The starting design was an antibody Fv set against a RING-type domain-containing protein from Dreissena polymorpha, possibly just one domain of it. All structures and outcomes here came from computation, and none from experiment.

Target sequence: MVMERNQQPPVQRFRAPGNLPALSSSLLCLTCKQRPSIMLLLPCSHLAVCDQCARTTELCPRCTRPVMCIIRTVIL

Starting Fv: VH: QVQLVESGAEVKKPGSSVKVSCKASGGSFSDSLFSWVRQAPGRGLEWMGRFIPKADDANYAQNFPGRVTITADKSTSTVYMELRSLTSDDTAVYYCARRLLHSHSEVWGQGTMVTVSS VL: AIRMTQSPSTLSASVGDRVTITCRASQTIDEYLAWYQQKPGKAPKLLIYDADTLESGVPSRFSGSGSGTEFTLTISSLQPDDFATYYCQQKMVSLPRTFGQGTRLEIK

Backbone model:
């Protein structure tokens, strides 16, 4: 019986993820450029800053609109 | 070296207005947030409002409805706070404070005493 | 606006004592809280931001803790220079940045 080891080793599956690179550049905090943008700024609706930078974010770094509310998003 | 210098002490009559200046030196004026905080003699700190030159945006405390205007003159790096319709309850030291938009660190002015009396 | 309530209003302590001052917010402010020290005739000085992070140059005997609605400022070993009034301030961007009423620390 032939084992499906070549089909089960997911290394070939891991070699074909073509969608991941755009994620890192578009998801970085616009202020620090180091941590993920997980904080949603309202009313402009931009996901533009990390948790730490949100604490001083009075203006959206993308559109310069005054921030009225900040919502933490959950990444699963 | 970031510094804030406020205008001199003032004595005002009830019903008049006062305009306190806060001249900033050092750092980027446009990338700053300026706050105004007052303190009546023997009393606590009271936040009045803030101004962000980059957005030309002001936000005010609710307990000064229509009485406070915060403005700036970028050419002189100066922020102004005008308080109108003065009463004796407005007798206080008025502080300006500054931080850069990406920083928690604050610099405070020396305070301006405003006395409102007959 | 969020009401900030400090306790105690006045505290007397001796050099070397551990001192704790509390601040309660009328609704959650997450970690958006600052502590200030003010000496007579002087402007307030920022000690702690984000509830627990010391400002540069602040002695390590100062510490902050808490989140949500209840916060504490602790001085682990009181020094003569620590005689002052202490204020908490809520720092949420969406709301007026209200101060607590203050705690006056008197050193015996």
């Amino acid at each position: 019986m032939v084992m499906e080891r070549n089909q089960q080793p997911p290394v070939q599956r891991f070699r074909a993820p073509g969608n991941l690179p755009a994620l890192s550049s578009s998801l970085l905090c616009l202020t620090c450029k180091q941590r993920p943008s997980i904080m949603l700024l309202l009313p402009c609706s931009h996901l533009a800053v990390c948790d730490q930078c949100a604490r001083t974010t009075e203006l959206c770094p993308r559109c310069t609109r005054p921030v009225m509310c900040i919502i933490r998003t959950v990444i699963l | 070296q970031v510094q804030l210098v406020e205008s001199g002490a003032e004595v005002k009559k009830p019903g008049s207005s006062v305009k306190v200046s806060c001249k900033a030196s050092g750092g980027s004026f446009s990338d700053s947030l300026f706050s105004w905080v007052r303190q009546a003699p023997g009393r606590g700190l009271e936040w009045m409002g803030r101004f962000i030159p980059k957005a030309d945006d002001a936000n005010y405390a609710q307990n000064f409805p229509g009485r406070v205007t915060i403005t700036a003159d970028k050419s002189t790096s100066t922020v102004y706070m005008e308080l109108r319709s003065l009463t004796s309850d407005d007798t206080a030291v008025y502080y300006c404070a500054r931080r850069l938009l990406h920083s928690h660190s604050e610099v405070w002015g020396q305070g301006t005493m405003v006395t409102v009396s007959s | 606006a969020i009401r900030m309530t400090q306790s105690p209003s006045t505290l007397s302590a001796s050099v070397g004592d551990r001192v704790t001052i509390t601040c309660r917010a009328s609704q959650t402010i997450d970690e958006y809280l600052a502590w200030y020290q003010q000496k007579p005739g002087k402007a307030p000085k920022l000690l702690i931001y984000d509830a627990d992070t010391l400002e540069s140059g602040v002695p390590s005997r100062f510490s902050g803790s808490g989140s949500g609605t209840e916060f504490t400022l602790t001085i682990s070993s009181l020094q003569p220079d620590d005689f002052a009034t202490y204020y908490c301030q809520q720092k949420m961007v969406s709301l007026p940045r209200t101060f607590g009423q203050g705690t006056r620390l008197e050193i015996k």

With each chain numbered sequentially, the interface centered on target E58, a loop residue. It formed salt bridges with VH R50, VH R99 and VL R97, while VH L33, I52 and L101 and VL V93 packed around it. In the neighboring helix, target R55 paired with VL D50 and lay against VL Y32 and VH H104. CDR-H2 covered target L59 and P66.

The first mutant changed L to M at position 33 and H to N at position 102, both in VH, and was predicted to be advantageous. VH M33 still touched target E58 and VH N102 still touched target T31, while VH H104 lost target R55. Flexible methionine may have fitted better beside the glutamate, but the contacts offered no clear explanation. This became the parent sequence.

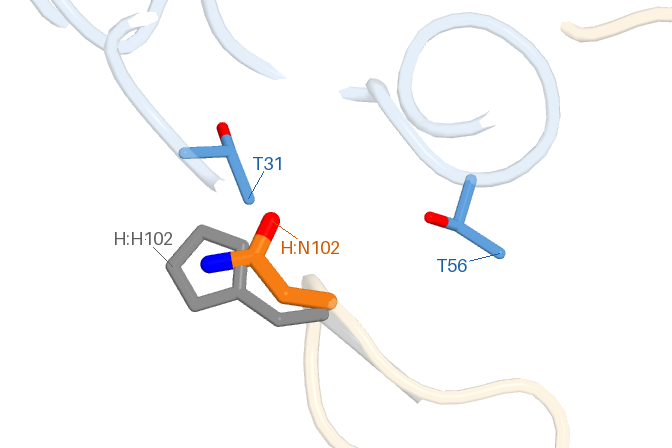
VH H to N at position 102 near target T31 and T56, with the old binder laid onto the new pose, the old side chain gray, the new one orange and the target residues blue. These views use one predicted model apiece and draw its polar contacts as dashes; a bond that most other predictions lack is treated as absent in the text.

In VL, E to R at position 31 came with Y to N at position 32, and predicted affinity was higher. That was surprising, because VL R31 replaced a salt bridge to target R55 with a nearby like charge, although both new residues packed against that arginine. The bridge from VH R50 to target E58, seen at the start, reappeared and may have compensated. Both substitutions were carried forward.

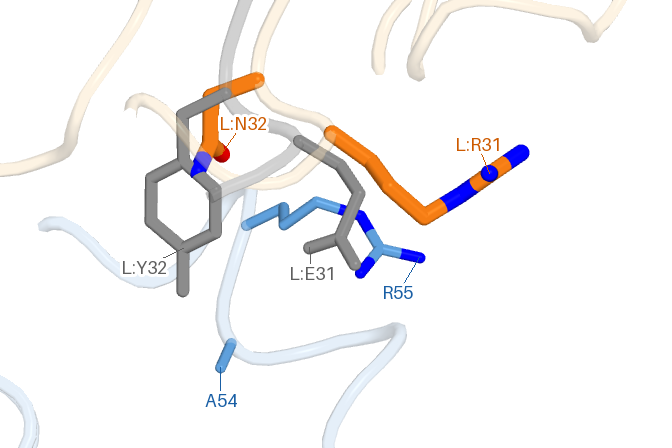
VL Y to N at position 32 and E to R at position 31, beside target A54 and R55.

Pairing M to L at VH position 33 with M to N at VL position 92 was computed to be unfavorable. VH L33 still met target E58, and neither residue at VL position 92 made lasting contact. Nearby, however, VL V93 lost target T57 and V67, and VL S94 lost its packing against target M68, suggesting a disturbed CDR-L3. The parent sequence stayed.

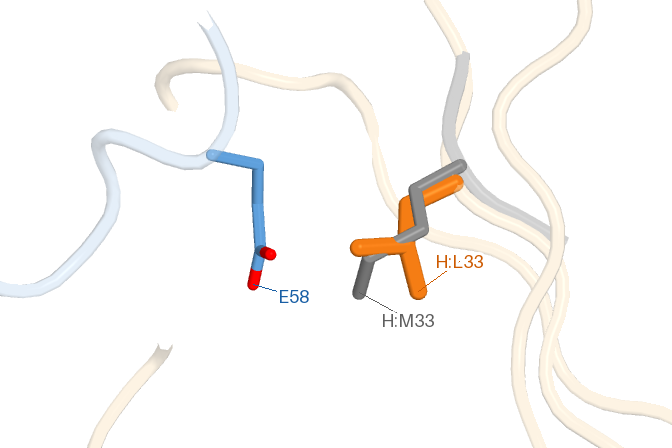
VH M to L at position 33, beside target E58.

With D to A at VH position 57 and D to E at VL position 50, predicted affinity was lower. The small VH A57 only grazed target P66, while the longer VL E50 kept the bridge to target R55. The Fv shifted, gaining some contacts but losing those from VH A55 to target L59, VH R99 to target T56 and VL N32 to target R55. Neither substitution was kept.

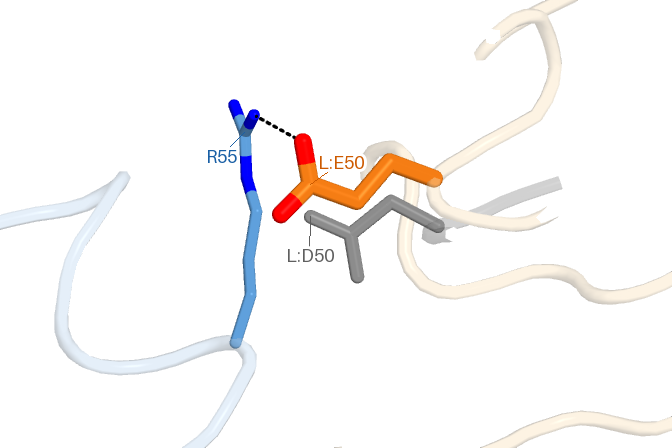
VL D to E at position 50, beside target R55.

The next mutant combined I to V at VH position 52 with M to I at position 92 and S to Y at position 94 in VL, and was computed to be favorable. VL S94 had touched target M68 and hydrogen-bonded to its backbone, whereas VL Y94 lay across target V67, M68, C69 and I70. A broad ring plausibly suited this hydrophobic stretch, though its contribution was not isolated. VH V52 retained target E58 and L59, VL I92 made no stable contact, and VH R99 gained a hydrogen bond to the backbone of target T56. This became the parent sequence.

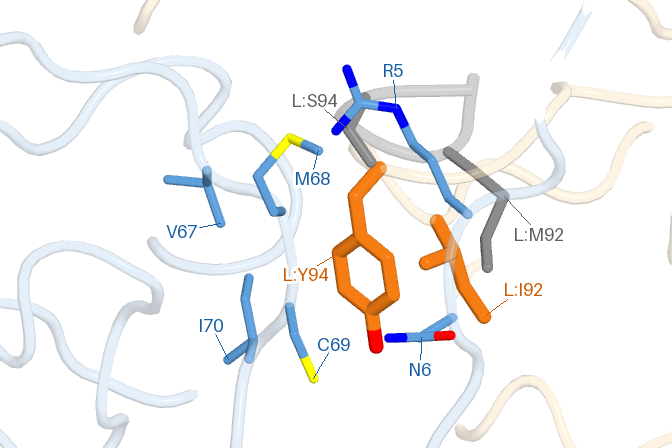
VL S to Y at position 94 and M to I at position 92, with target R5, N6 and V67 through I70.

Changing R to L at VH position 99 and T to V at VL position 28 was predicted to be severely damaging. No reliable binding arrangement emerged. VL T28 had only brushed target P10, so the likelier cause was losing VH R99, whose salt bridge to target E58 and hydrogen bond to target T56 a leucine side chain could not supply. The mutant was dropped.

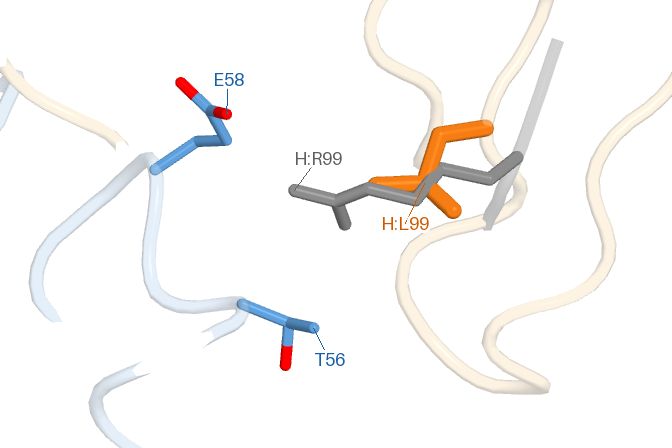
VH R to L at position 99, with target T56 and E58.

Predicted affinity was far lower after Y to L at position 94 and R to E at position 97, both in VL. The Fv could not be placed with confidence. VL R97 had bridged to target E58, so a glutamate there probably turned attraction into repulsion, and the ring covering target V67 through I70 was gone too. The parent sequence stood.

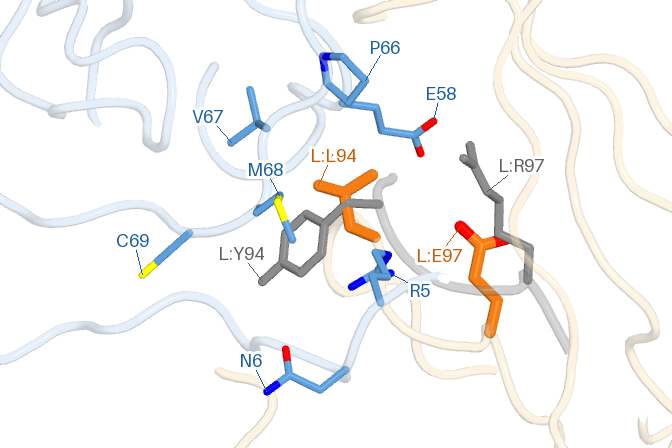
VL Y to L at position 94 and R to E at position 97, with target E58 and P66 through C69.

Two VH substitutions, D to E at position 57 and N to D at position 102, were computed to be strongly unfavorable together. VH E57 met target M68 instead of P66. VH D102 left target T31 for L59 and a backbone hydrogen bond with target E58, bringing two negative charges close. In the shifted pose, target E58 lost its bridge to VH R50 and its packing with VH M33 and V52, which may explain the cost. Both were discarded.

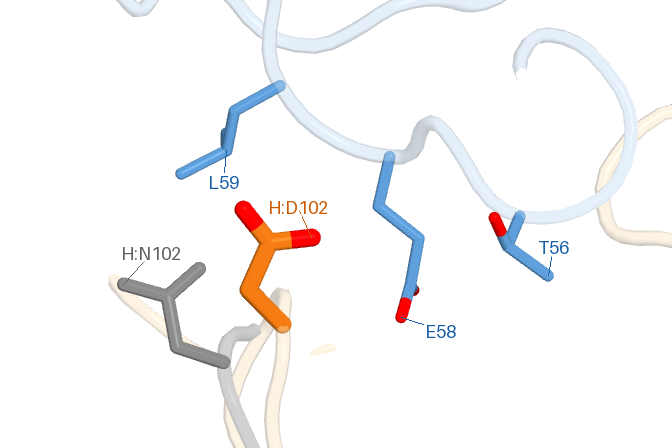
VH N to D at position 102 near target T56, E58 and L59, with the old binder laid onto the new pose.

A mutant carrying H to P at VH position 104, V to P at VL position 93 and Y to L at VL position 94 had much lower predicted affinity. The original residues had covered target T56 through E58 and V67 through I70, and now no dependable pose was found. The prolines may have distorted both CDR3 loops. Nothing was carried forward.

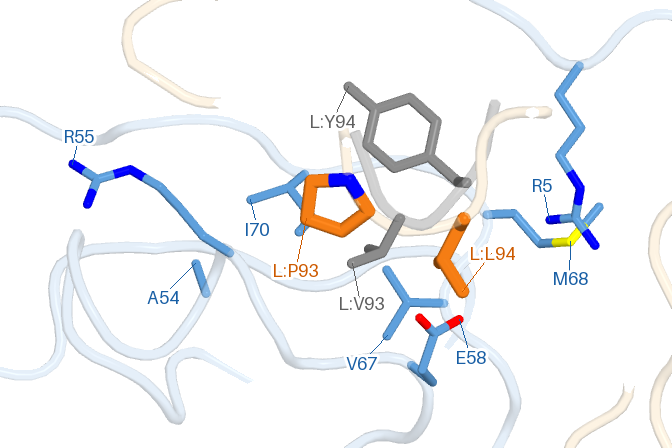
VL Y to L at position 94 and V to P at position 93, laid onto the earlier pose near target R55, E58, V67, M68 and I70.

In VL, D to G at position 30 plus Y to L at position 94 was predicted to be damaging. VL L94 kept the tyrosine's partners and added target R5. VL position 30 had no consistent contact either way, but VL R31 lost target R55. Leucine may have covered the strand less well, or glycine may have loosened CDR-L1. The parent sequence was retained.

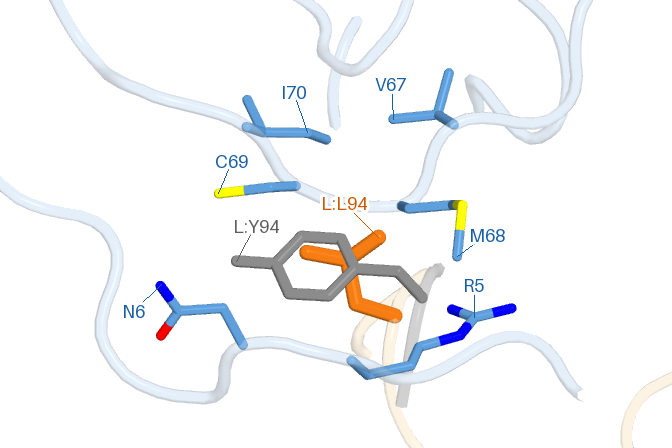
VL Y to L at position 94, with target R5, N6 and V67 through I70.

Together, Q to Y at position 27, N to W at position 32 and V to L at position 93, all in VL, were computed to be unfavorable. Each reached more surface: VL Y27 lay along target R5 through P10, VL W32 added target V11, A54 and I70, and VL L93 added target R55 and V67. But the Fv moved, breaking the VH R50 bridge to target E58 and the VH R99 hydrogen bond to target T56. The extra packing apparently could not repay those losses, and the mutant was set aside.

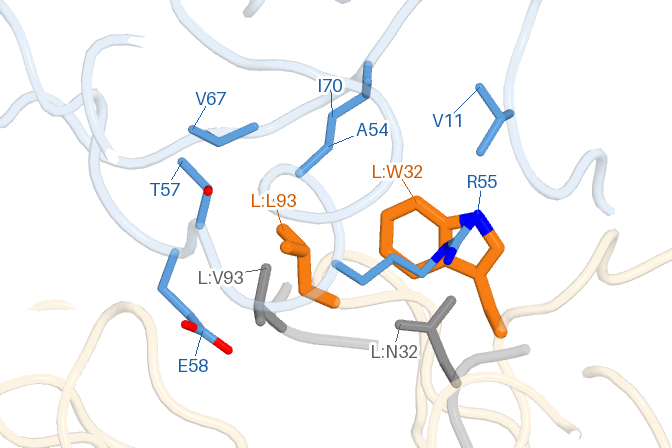
VL V to L at position 93 and N to W at position 32, with target V11, A54, R55, T57, E58, V67 and I70.

Substituting L to Y at VH position 101 and V to R at VL position 93 was predicted to be highly damaging. Both old side chains had flanked target E58, and their replacements gave no trustworthy pose. Crowding, or another positive charge near the existing arginines, could have been responsible. Neither was adopted.

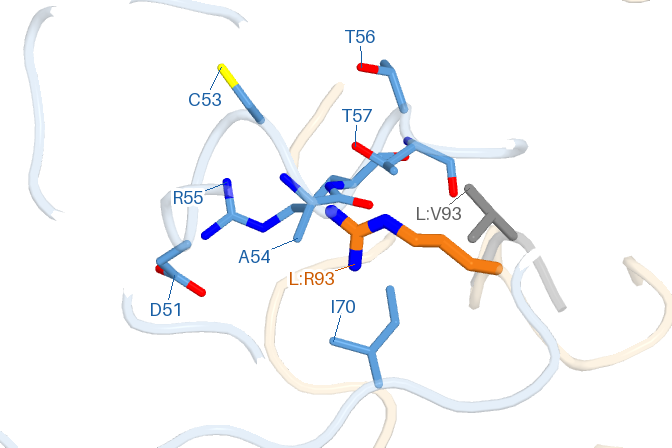
VL V to R at position 93, laid onto the earlier pose near target D51, C53 through T57 and I70.

For A to I at VH position 55 with L to Q at VL position 95, predicted affinity was lower. VH I55 reached target P66 as well as L59, but VL Q95 gave up the leucine's contact with target R5. VH V52 also lost target E58, and VH R99 lost its hydrogen bond to target T56, perhaps outweighing the gain. The parent sequence remained.

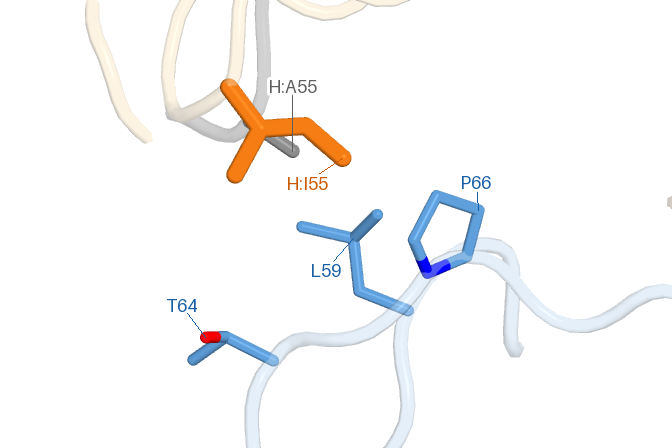
VH A to I at position 55, with target L59, T64 and P66.

Reverting R to E at position 31 and N to Y at position 32 in VL was predicted to be tolerated, with essentially no change. VL E31 restored the bridge to target R55 but sat near the like charge of target D51, and VL Y32 touched target V11 and R55. The charge effects may have offset each other, and the earlier benefit of the opposite swap seemed to depend on the surrounding sequence. The reversion was not kept.

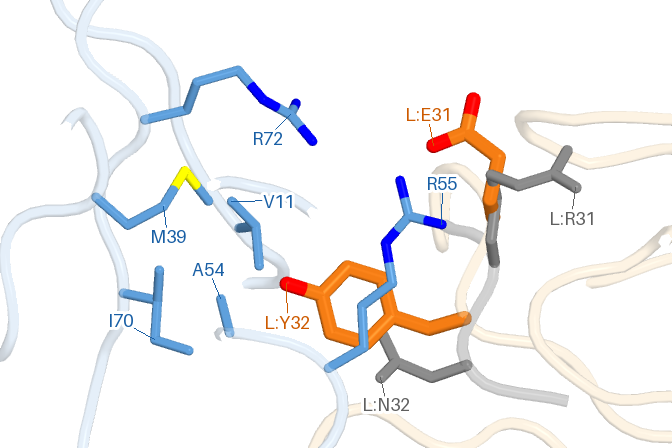
VL N to Y at position 32 and R to E at position 31, with target V11, M39, A54, R55, I70 and R72.

The combination of R to K at VH position 99 and R to P at VL position 97 was computed to be very unfavorable. Both arginines had bridged to target E58, and without them the pose was uncertain. Lysine kept the charge but not arginine's hydrogen-bonding geometry, while proline removed the charge and constrained the backbone, so either could have contributed. This mutant was also rejected.

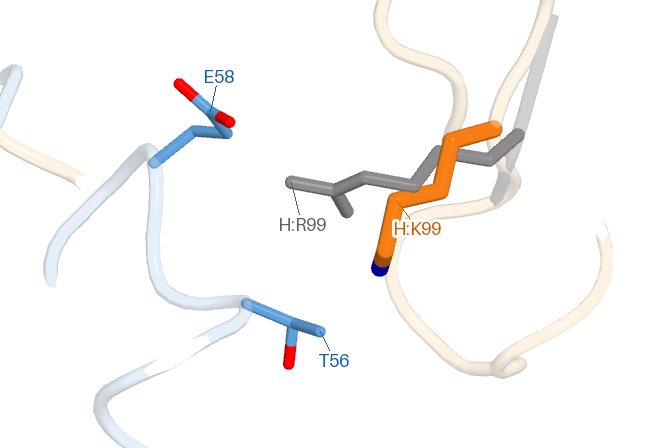
VH R to K at position 99, laid onto the earlier pose near target T56 and E58.

The best design overall was the fifth mutant, carrying VH M33, V52 and N102 with VL R31, N32, I92 and Y94. Its predicted affinity was far higher than the starting design's, and its interface was modelled with confidence.

Final Fv: VH: QVQLVESGAEVKKPGSSVKVSCKASGGSFSDSMFSWVRQAPGRGLEWMGRFVPKADDANYAQNFPGRVTITADKSTSTVYMELRSLTSDDTAVYYCARRLLNSHSEVWGQGTMVTVSS VL: AIRMTQSPSTLSASVGDRVTITCRASQTIDRNLAWYQQKPGKAPKLLIYDADTLESGVPSRFSGSGSGTEFTLTISSLQPDDFATYYCQQKIVYLPRTFGQGTRLEIK

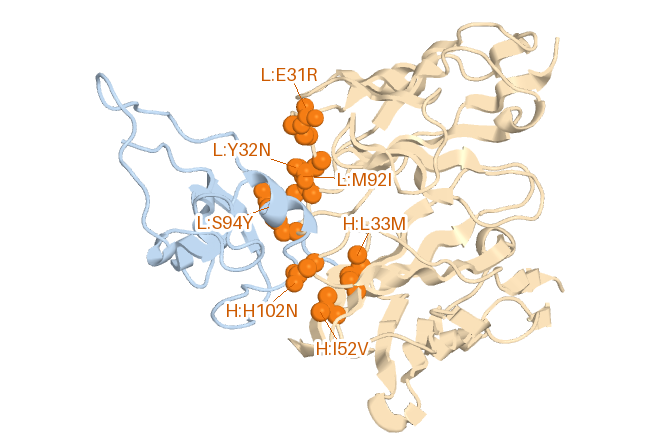
The final complex, with the target pale blue, the binder pale orange and side chains that differ from the start as orange spheres.

Above all, the predictions favored surrounding target E58 with arginines at VH 50, VH 99 and VL 97, backed by moderately sized hydrophobic side chains at VH 33, 52 and 101 and VL 93. They also favored designs with tyrosine at VL 94 across target V67 through I70, and with the hydrogen bond from VH R99 to target T56 intact. Target R55, paired with VL D50, accepted either tested pairing of R with N or E with Y at VL 31 and 32. Since substitutions always came in groups, the warnings remained inferences: the predictions went against replacing the central arginines, placing acids near target E58, putting prolines in the CDR3 loops, and adding bulk at the expense of the central polar contacts.